Mutating a nanobody against the bacterial bleomycin resistance protein

Target sequence: MSDTISHGIRFGRIAPTLSTRDLDRALAFYVGALGFRVAFRNGDPVGFVILRKDDAELHLTLQPRHRASPANVAHLMVDDVDALHALCKAHGLRIVRGVQDKEYGLRAFVFEDPDGNRIDVGQRLDL

Starting nanobody, numbered sequentially along the chain: QVQLQESGGGLVQTGGSLRLSCKASGRPLKGGVRAWSRQAPGKQREFVASISRSGSDAYYSGSVKGRFTVSRDNAKETVYLQMNDLKPEDSAVYYCAALDIDITNSPDSPDWYWGRGTQVTVSS

Backbone model:
Amino acid sequence: MSDTISHGIRFGRIAPTLSTRDLDRALAFYVGALGFRVAFRNGDPVGFVILRKDDAELHLTLQPRHRASPANVAHLMVDDVDALHALCKAHGLRIVRGVQDKEYGLRAFVFEDPDGNRIDVGQRLDL
Amino acid sequence: QVQLQESGGGLVQTGGSLRLSCKASGRPLKGGVRAWSRQAPGKQREFVASISRSGSDAYYSGSVKGRFTVSRDNAKETVYLQMNDLKPEDSAVYYCAALDIDITNSPDSPDWYWGRGTQVTVSS
């Protein structure tokens, strides 16, 4: 569609909400290993957090009966796909799709986090 | 007001082992994640290991995986770092940490409480 429709509404970011069966396990990974920080928390005991690292934001919600989706639930852009892939492999996280240069201009892979959430990771190719 | 106290550092030969301990005291934390970092002279502090409250989920930097093991004893409020096959590049001040998600939603509140550190020196 060549026409631009304007409603006077500026959109910002949208962040995925990932479920975890064990919030402390998820935090050991995202905060401990990946270096996210806790930007917000809610509940007593805590059952929801907002995590930020650089330009990335994700939300974690405690769902003790979480069942992982077979679909990708988030897309994460990074500056070094190979480094993140190596970290995931070193910790035995499942690699759903291995590192590959895609025809749409990304170097990409898919991994499952500790709760089985599928994260599609991309790095822009400068070709 | 969480206090963390590391112990077990020292001088060891290449290929040797050390076990670090870190006891937490003060107010209970709502989050249970504990971690280790290290800082060598002239370098940035780097992640070493993290561990979940239950102790069943642990993560390591690539430089220490397979040689170091993090564990915890919740009855003692203590986290451990077993360091095997030590190398000169492991020489650093080792800091333990406790993740605090017990704070208010304030930008001035820290995510981590840190200990004062313990020196590990690995001689060649």
């Amino acid at each position: 569609m060549s026409d631009t429709i304007s409603h006077g509404i500026r959109f910002g970011r949208i962040a995925p909400t990932l479920s975890t069966r064990d919030l402390d396990r998820a935090l050991a990974f995202y905060v401990g290993a990946l270096g996210f920080r806790v930007a917000f928390r809610n509940g007593d005991p805590v059952g929801f957090v907002i995590l930020r690292k650089d330009d990335a934001e994700l939300h974690l919600t405690l769902q003790p009966r979480h069942r992982a989706s077979p679909a990708n639930v988030a897309h994460l852009m990074v500056d070094d796909v190979d480094a993140l892939h190596a970290l995931c492999k070193a910790h035995g996280l499942r690699i759903v799709r291995g590192v590959q240069d895609k025809e749409y201009g990304l170097r990409a892979f898919v991994f499952e986090d500790p709760d089985g959430n599928r994260i599609d990771v991309g790095q822009r190719l400068d070709l | 007001q969480v206090q963390l106290q590391e112990s077990g550092g020292g001088l060891v030969q290449t290929g040797g082992s050390l076990r670090l301990s870190c006891k937490a005291s003060g107010r209970p934390l709502k989050g249970g994640v504990r971690a280790w970092s290290r800082q060598a002279p002239g370098k940035q502090r780097e992640f070493v290991a993290s561990i979940s409250r239950s102790g069943s989920d642990a993560y390591y930097s690539g430089s220490v995986k397979g040689r170091f093991t993090v564990s915890r004893d919740n009855a003692k409020e203590t986290v451990y770092l077993q360091m095997n096959d030590l190398k000169p590049e492991d020489s650093a001040v080792y800091y333990c940490a406790a993740l605090d998600i017990d704070i208010t939603n304030s930008p001035d509140s820290p995510d981590w409480y840190w200990g004062r550190g313990t020196q590990v020196t690995v001689s060649s």

None of these nanobodies was made or assayed, so every structure and binding effect below is a prediction.

1. S52A gave a predicted gain over the starting design. In CDR2, the serine had only grazed target helix residues D24, R25 and A28, whereas alanine settled against D24 and R25. A small nonpolar group probably fitted there better than a hydroxyl with no steady partner. Although binder I103 lost its packing with target R41, this mutant became the reference.

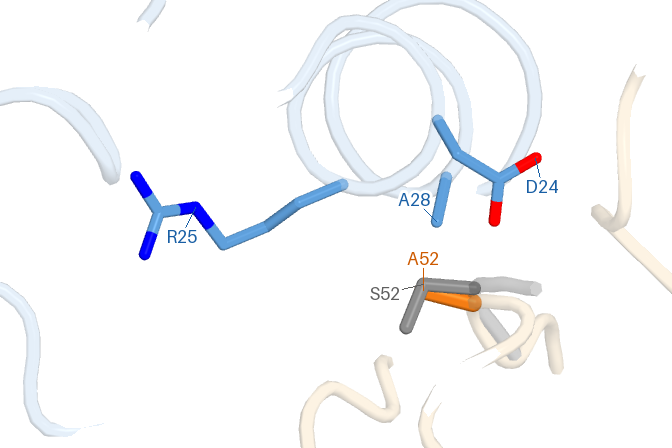
S52A beside target D24, R25 and A28, with the old side chain in gray, the new one in orange and target residues in blue. In every panel, a dashed line is a polar contact in that particular model; the text goes by what most predictions agree on, which may be fewer bonds.

2. K30N produced a predicted loss and was dropped. The CDR1 lysine had formed a salt bridge with target D44, and the neutral asparagine found no lasting contact. Losing that charge pair may have outweighed the new packing between binder N105 and target R41.

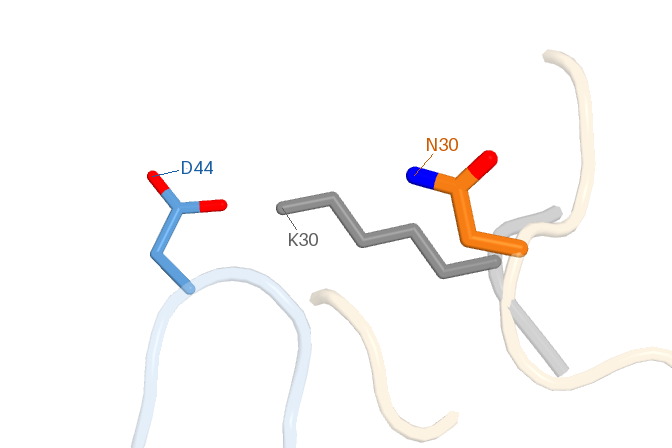
K30N shown with target D44.

3. G31P/I101L left predicted binding about the same, so the reference stayed. In CDR1, proline brushed target D24 just as glycine had. In CDR3, leucine kept the isoleucine's contacts with target L27 and V46 and also reached V38 and R41. Against that, the K30 salt bridge disappeared, as did backbone hydrogen bonds from binder G32 to target D24 and from binder D100 to target R41. These changes may have cancelled out.

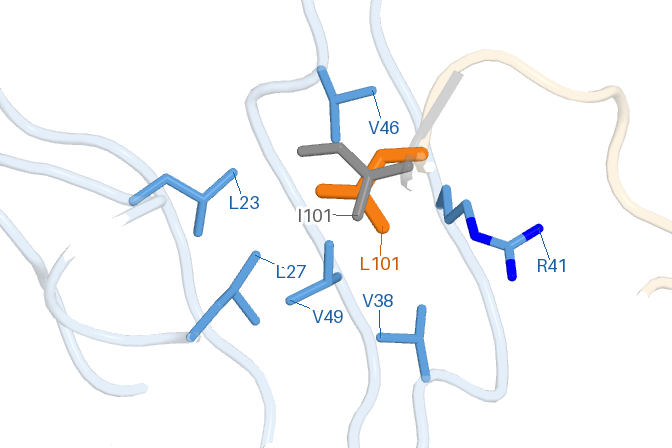
I101L among target L23, L27, V38, R41, V46 and V49.

4. L99M came out as a predicted loss. The CDR3 leucine had rested against target L27 and V31, and methionine kept both while adding V38. The K30 salt bridge was lost, and a flexible methionine may also cost more to hold in place than a branched leucine. The reference kept L99.

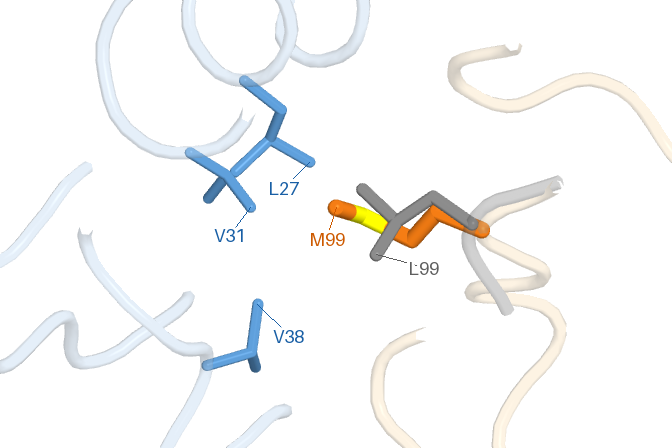
L99M near target L27, V31 and V38.

5. P107N/P110V brought a predicted gain. Neither CDR3 proline had held a steady contact. V110 now lay against target V38 and R41 and made a main-chain hydrogen bond with V38, while N107 only skimmed R41. Binder S109 also came to rest on target A39, though the K30 salt bridge and the D100 bond to target R41 were lost. Proline has no backbone NH, so replacing it plausibly helped the loop pair with the target strand, but neither mutation was tested alone. The reference became S52A/P107N/P110V.

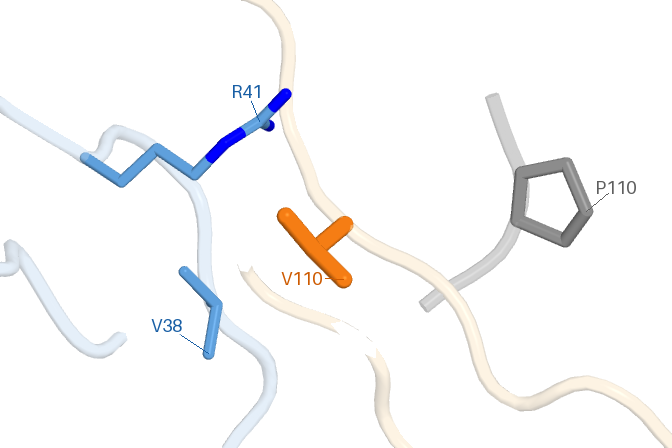
P110V beside target V38 and R41, with the old binder laid onto the new pose.

6. A52S/S106P led to a predicted loss and was set aside. Back as serine, binder position 52 kept target D24 but gave up R25, and proline at 106 in CDR3 lost the serine's faint touch on target R41. The reversion undid an earlier gain, but either mutation could have contributed.

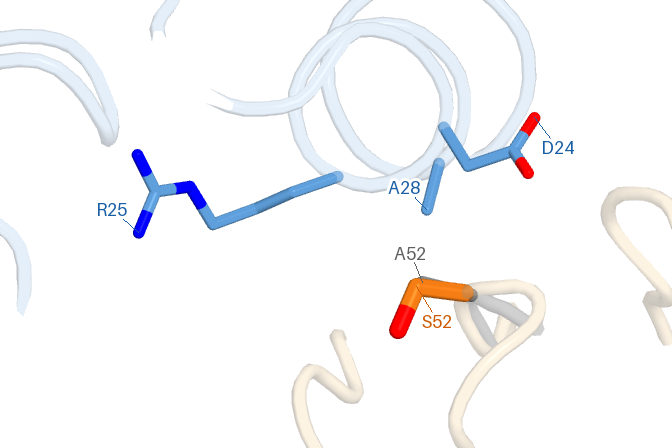
A52S next to target D24, R25 and A28.

7. S50G/V110I caused a large predicted loss. The mutant could not be placed reliably on the target, leaving no new contacts to read. In the reference, CDR2 S50 had hydrogen-bonded to the backbone of target A28 and sat against target G32, while V110 held the strand at V38. Glycine removed the hydroxyl and isoleucine added bulk, and either might have been responsible.

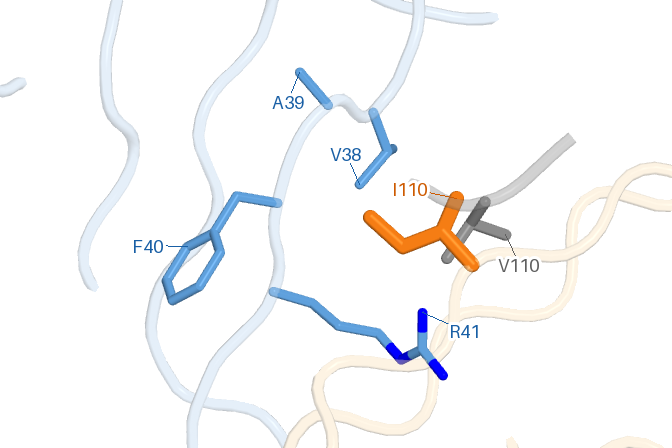
V110I laid onto the earlier design's pose, alongside target V38, A39, F40 and R41.

8. S109F resulted in a predicted loss. The phenylalanine preserved this CDR3 position's contact with target A39 and added one with R37, so the contacts did not explain the result. Serine stayed in the reference.

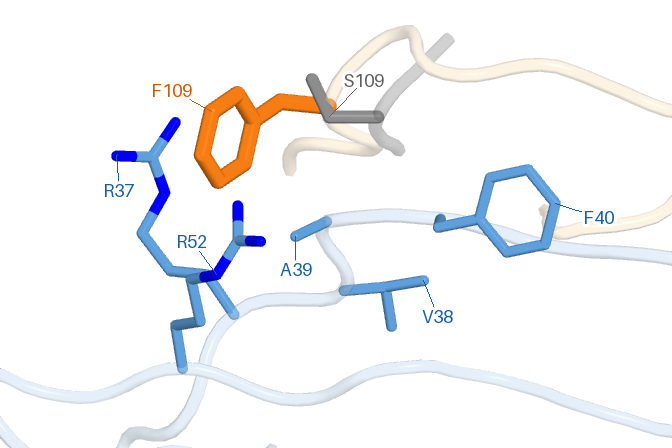
S109F with target R37, V38, A39, F40 and R52.

9. S106P on its own was a predicted loss. The light contact with target R41 vanished, and further along CDR3, S109 left target A39 and V110 lost its main-chain bond to target V38. Since the serine itself had done little at the interface, proline probably acted by restricting the shape of the loop.

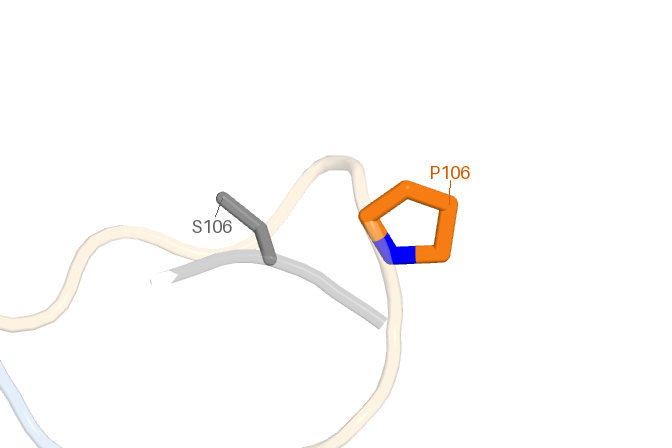
S106P with the old binder laid onto the new pose and no target residue close enough to draw.

10. S106P/S109E also registered a predicted loss. This time P106 lay against target F40 and made a main-chain hydrogen bond with R41, while E109 traded target A39 for packing and a salt bridge with R37. These favorable-looking contacts did not account for the outcome, and neither mutation was kept.

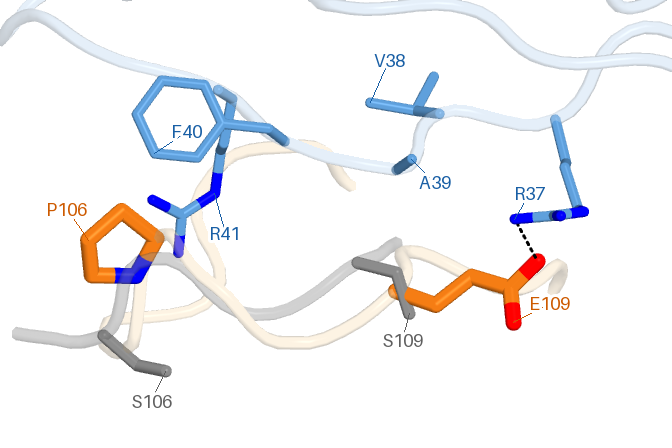
S106P and S109E along target residues R37 to R41.

11. With V33F/Y59S, the predicted loss was large, and no dependable binding arrangement emerged. V33 in CDR1 had fitted against target L27 and A28, and Y59 in CDR2 had covered target A28, F29, A33, H91 and P114. Crowding at the first site and the removal of a broad aromatic surface at the second were both plausible causes.

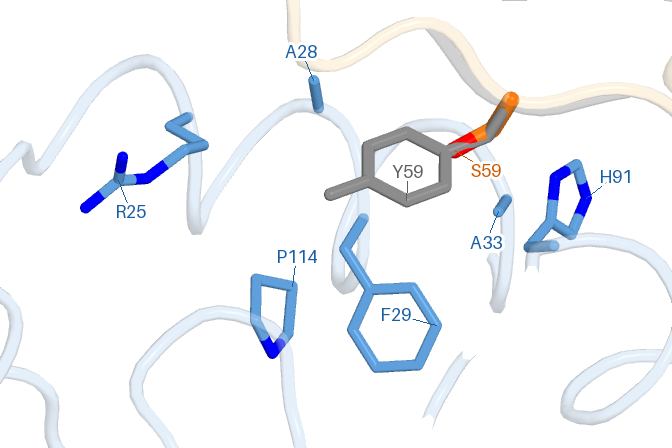
Y59S laid onto the earlier design's pose, near target R25, A28, F29, A33, H91 and P114.

12. S109E alone made no appreciable difference to predicted binding and was not adopted. Glutamate kept the contact with target A39 and formed a salt bridge with R37, while binder I101 picked up target L23. The charge pair may only have repaid the cost of shedding water. The result pointed to S106P as the likelier liability in mutant 10.

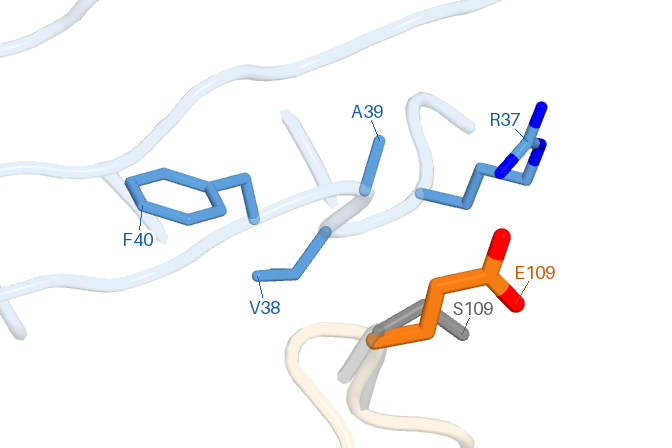
S109E beside target R37, V38, A39 and F40.

13. G32N yielded a predicted gain. The binder's CDR1 glycine had hydrogen-bonded to target D24 through its backbone, and asparagine now supplied a bond from its side chain. An amide is a good donor for a carboxylate, which may explain the gain, together with a new hydrogen bond from binder D102 to the backbone of target V46. The reference became G32N/S52A/P107N/P110V.

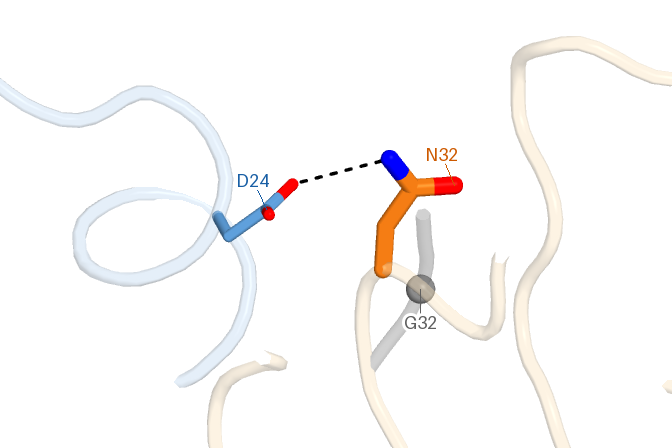
Binder mutation G32N shown with target D24.

14. D57P gave a large predicted loss. The CDR2 aspartate had lain against target R25, close to the like charge of D22. Proline kept the R25 contact and removed that charge, but CDR3 contacts shifted: N105 and N107 lost hydrogen bonds to target R41 and D108 left target F40, while S106 gained a backbone bond to R41 and N107 met F40. Proline may have strained CDR2 and altered how the whole binder sat.

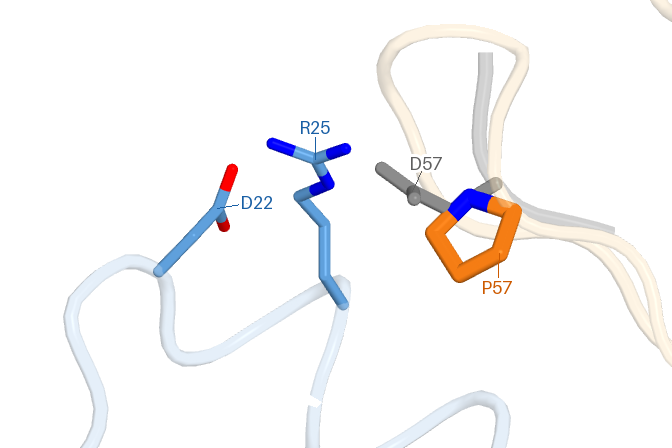
D57P near target D22 and R25.

15. S106P, now on the reference carrying N32, incurred a large predicted loss. Neither serine nor proline held a steady contact here. However, the hydrogen bonds from binder D102 to target V46 and from binder I103 and N105 to target R41 were lost. New packing of binder S50 with target A28 and binder I103 with target D44 apparently did not compensate, again suggesting an effect on loop shape.

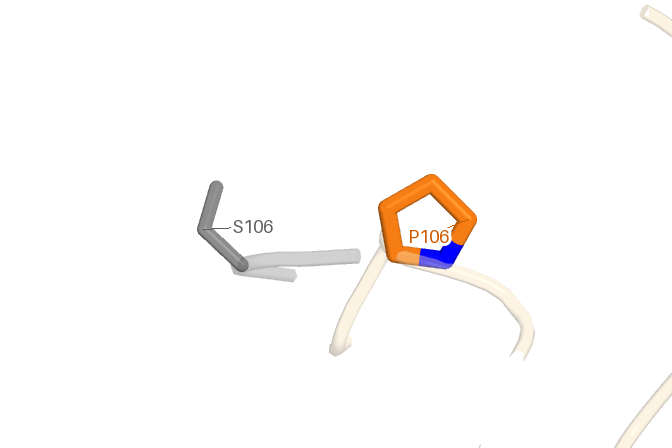
S106P with the old binder superimposed on the new pose and no target residue within drawing range.

16. V33F by itself meant a large predicted loss, with no trustworthy placement on the target. Valine had fitted against L27 and A28 on the target helix, where a phenyl ring probably lacked room. This mutation could therefore have been enough to explain mutant 11, leaving the effect of Y59S unknown.

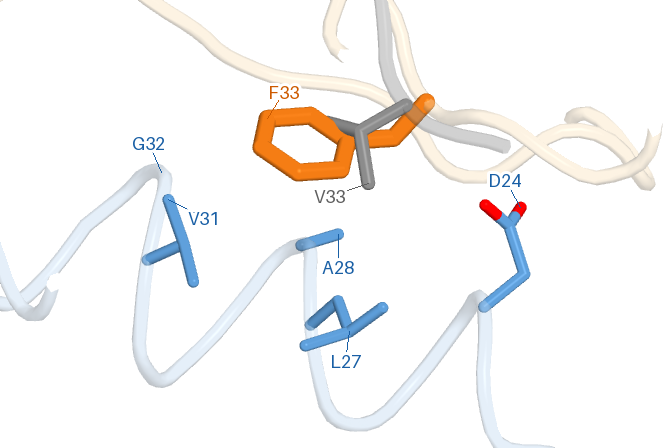
V33F with target D24, L27, A28, V31 and G32.

17. For S50R, the outcome was a large predicted loss, and the complex could not be modelled with confidence. Serine had tucked against target G32 while bonding to the backbone of A28. So close an approach to the helix likely left no space for a long, charged arginine.

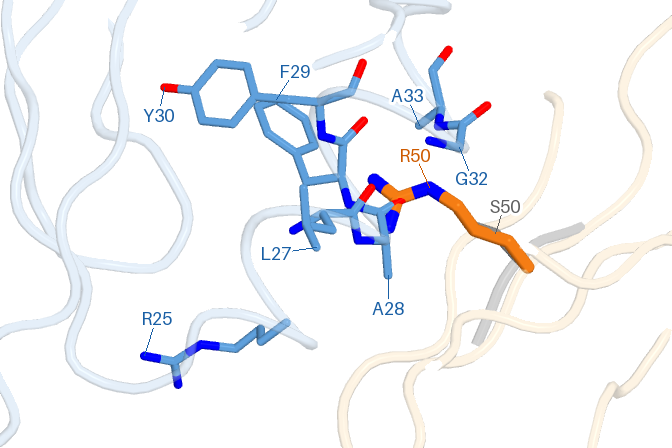
S50R laid onto the earlier design's pose, near target residues including A28, F29, G32 and A33.

18. S106P/S109E, repeated on the current reference, showed a large predicted loss. P106 gained a main-chain bond with target R41, and E109 exchanged target A39 for packing and a salt bridge with R37. Meanwhile, binder N32 lost its hydrogen bond to target D24, and I103 and N105 lost theirs to target R41. The new contacts seemed to come at the expense of a more valuable network.

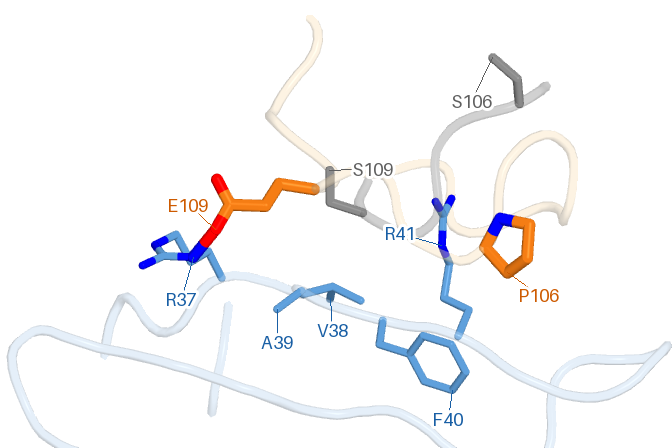
S106P and S109E with target R37, V38, A39, F40 and R41.

The best design overall was mutant 13, carrying G32N/S52A/P107N/P110V, with a large predicted gain over the start and a confidently modelled interface.

Final sequence: QVQLQESGGGLVQTGGSLRLSCKASGRPLKGNVRAWSRQAPGKQREFVASIARSGSDAYYSGSVKGRFTVSRDNAKETVYLQMNDLKPEDSAVYYCAALDIDITNSNDSVDWYWGRGTQVTVSS

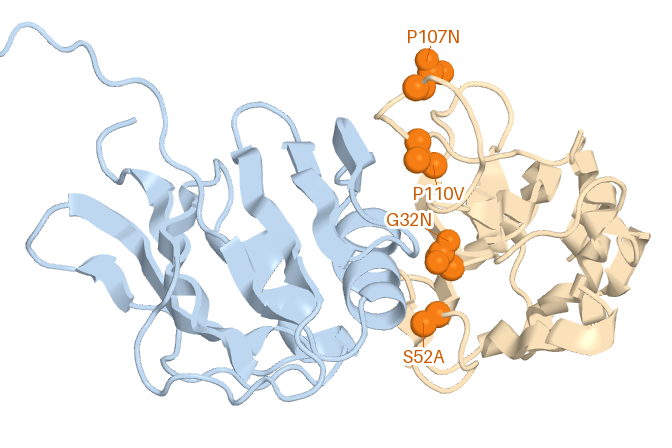
The final complex, with the target in pale blue, the binder in pale orange and side chains that differ from the start as orange spheres.

Against the target's helical surface, the predictions favored compact binder side chains: valine at 33 against target L27 and A28, serine at 50 bonding to the A28 backbone, and alanine at 52 against target D24. D24 also suited a hydrogen-bond donor, asparagine, at binder position 32. Around these, binder F47, Y59, L99, I101 and W112 provided nonpolar cover, and Y60 and K65 bonded to target H91 and A90, although most of these positions were never varied alone.

Along the target strand from V38 to R41, the predictions favored a CDR3 able to make backbone hydrogen bonds. With asparagine at 107 and valine at 110 in place of prolines, the final loop paired with target V38 through V110 and bonded to target R41 through I103, N105, N107 and D108.

The predictions disfavored bulky residues at binder positions 33 and 50, proline at 57 or 106, asparagine at 30, methionine at 99 and phenylalanine at 109. Extra contacts, even a salt bridge to target R37, were not enough by themselves for a predicted gain, particularly when the existing hydrogen bonds to target D24 and R41 were given up.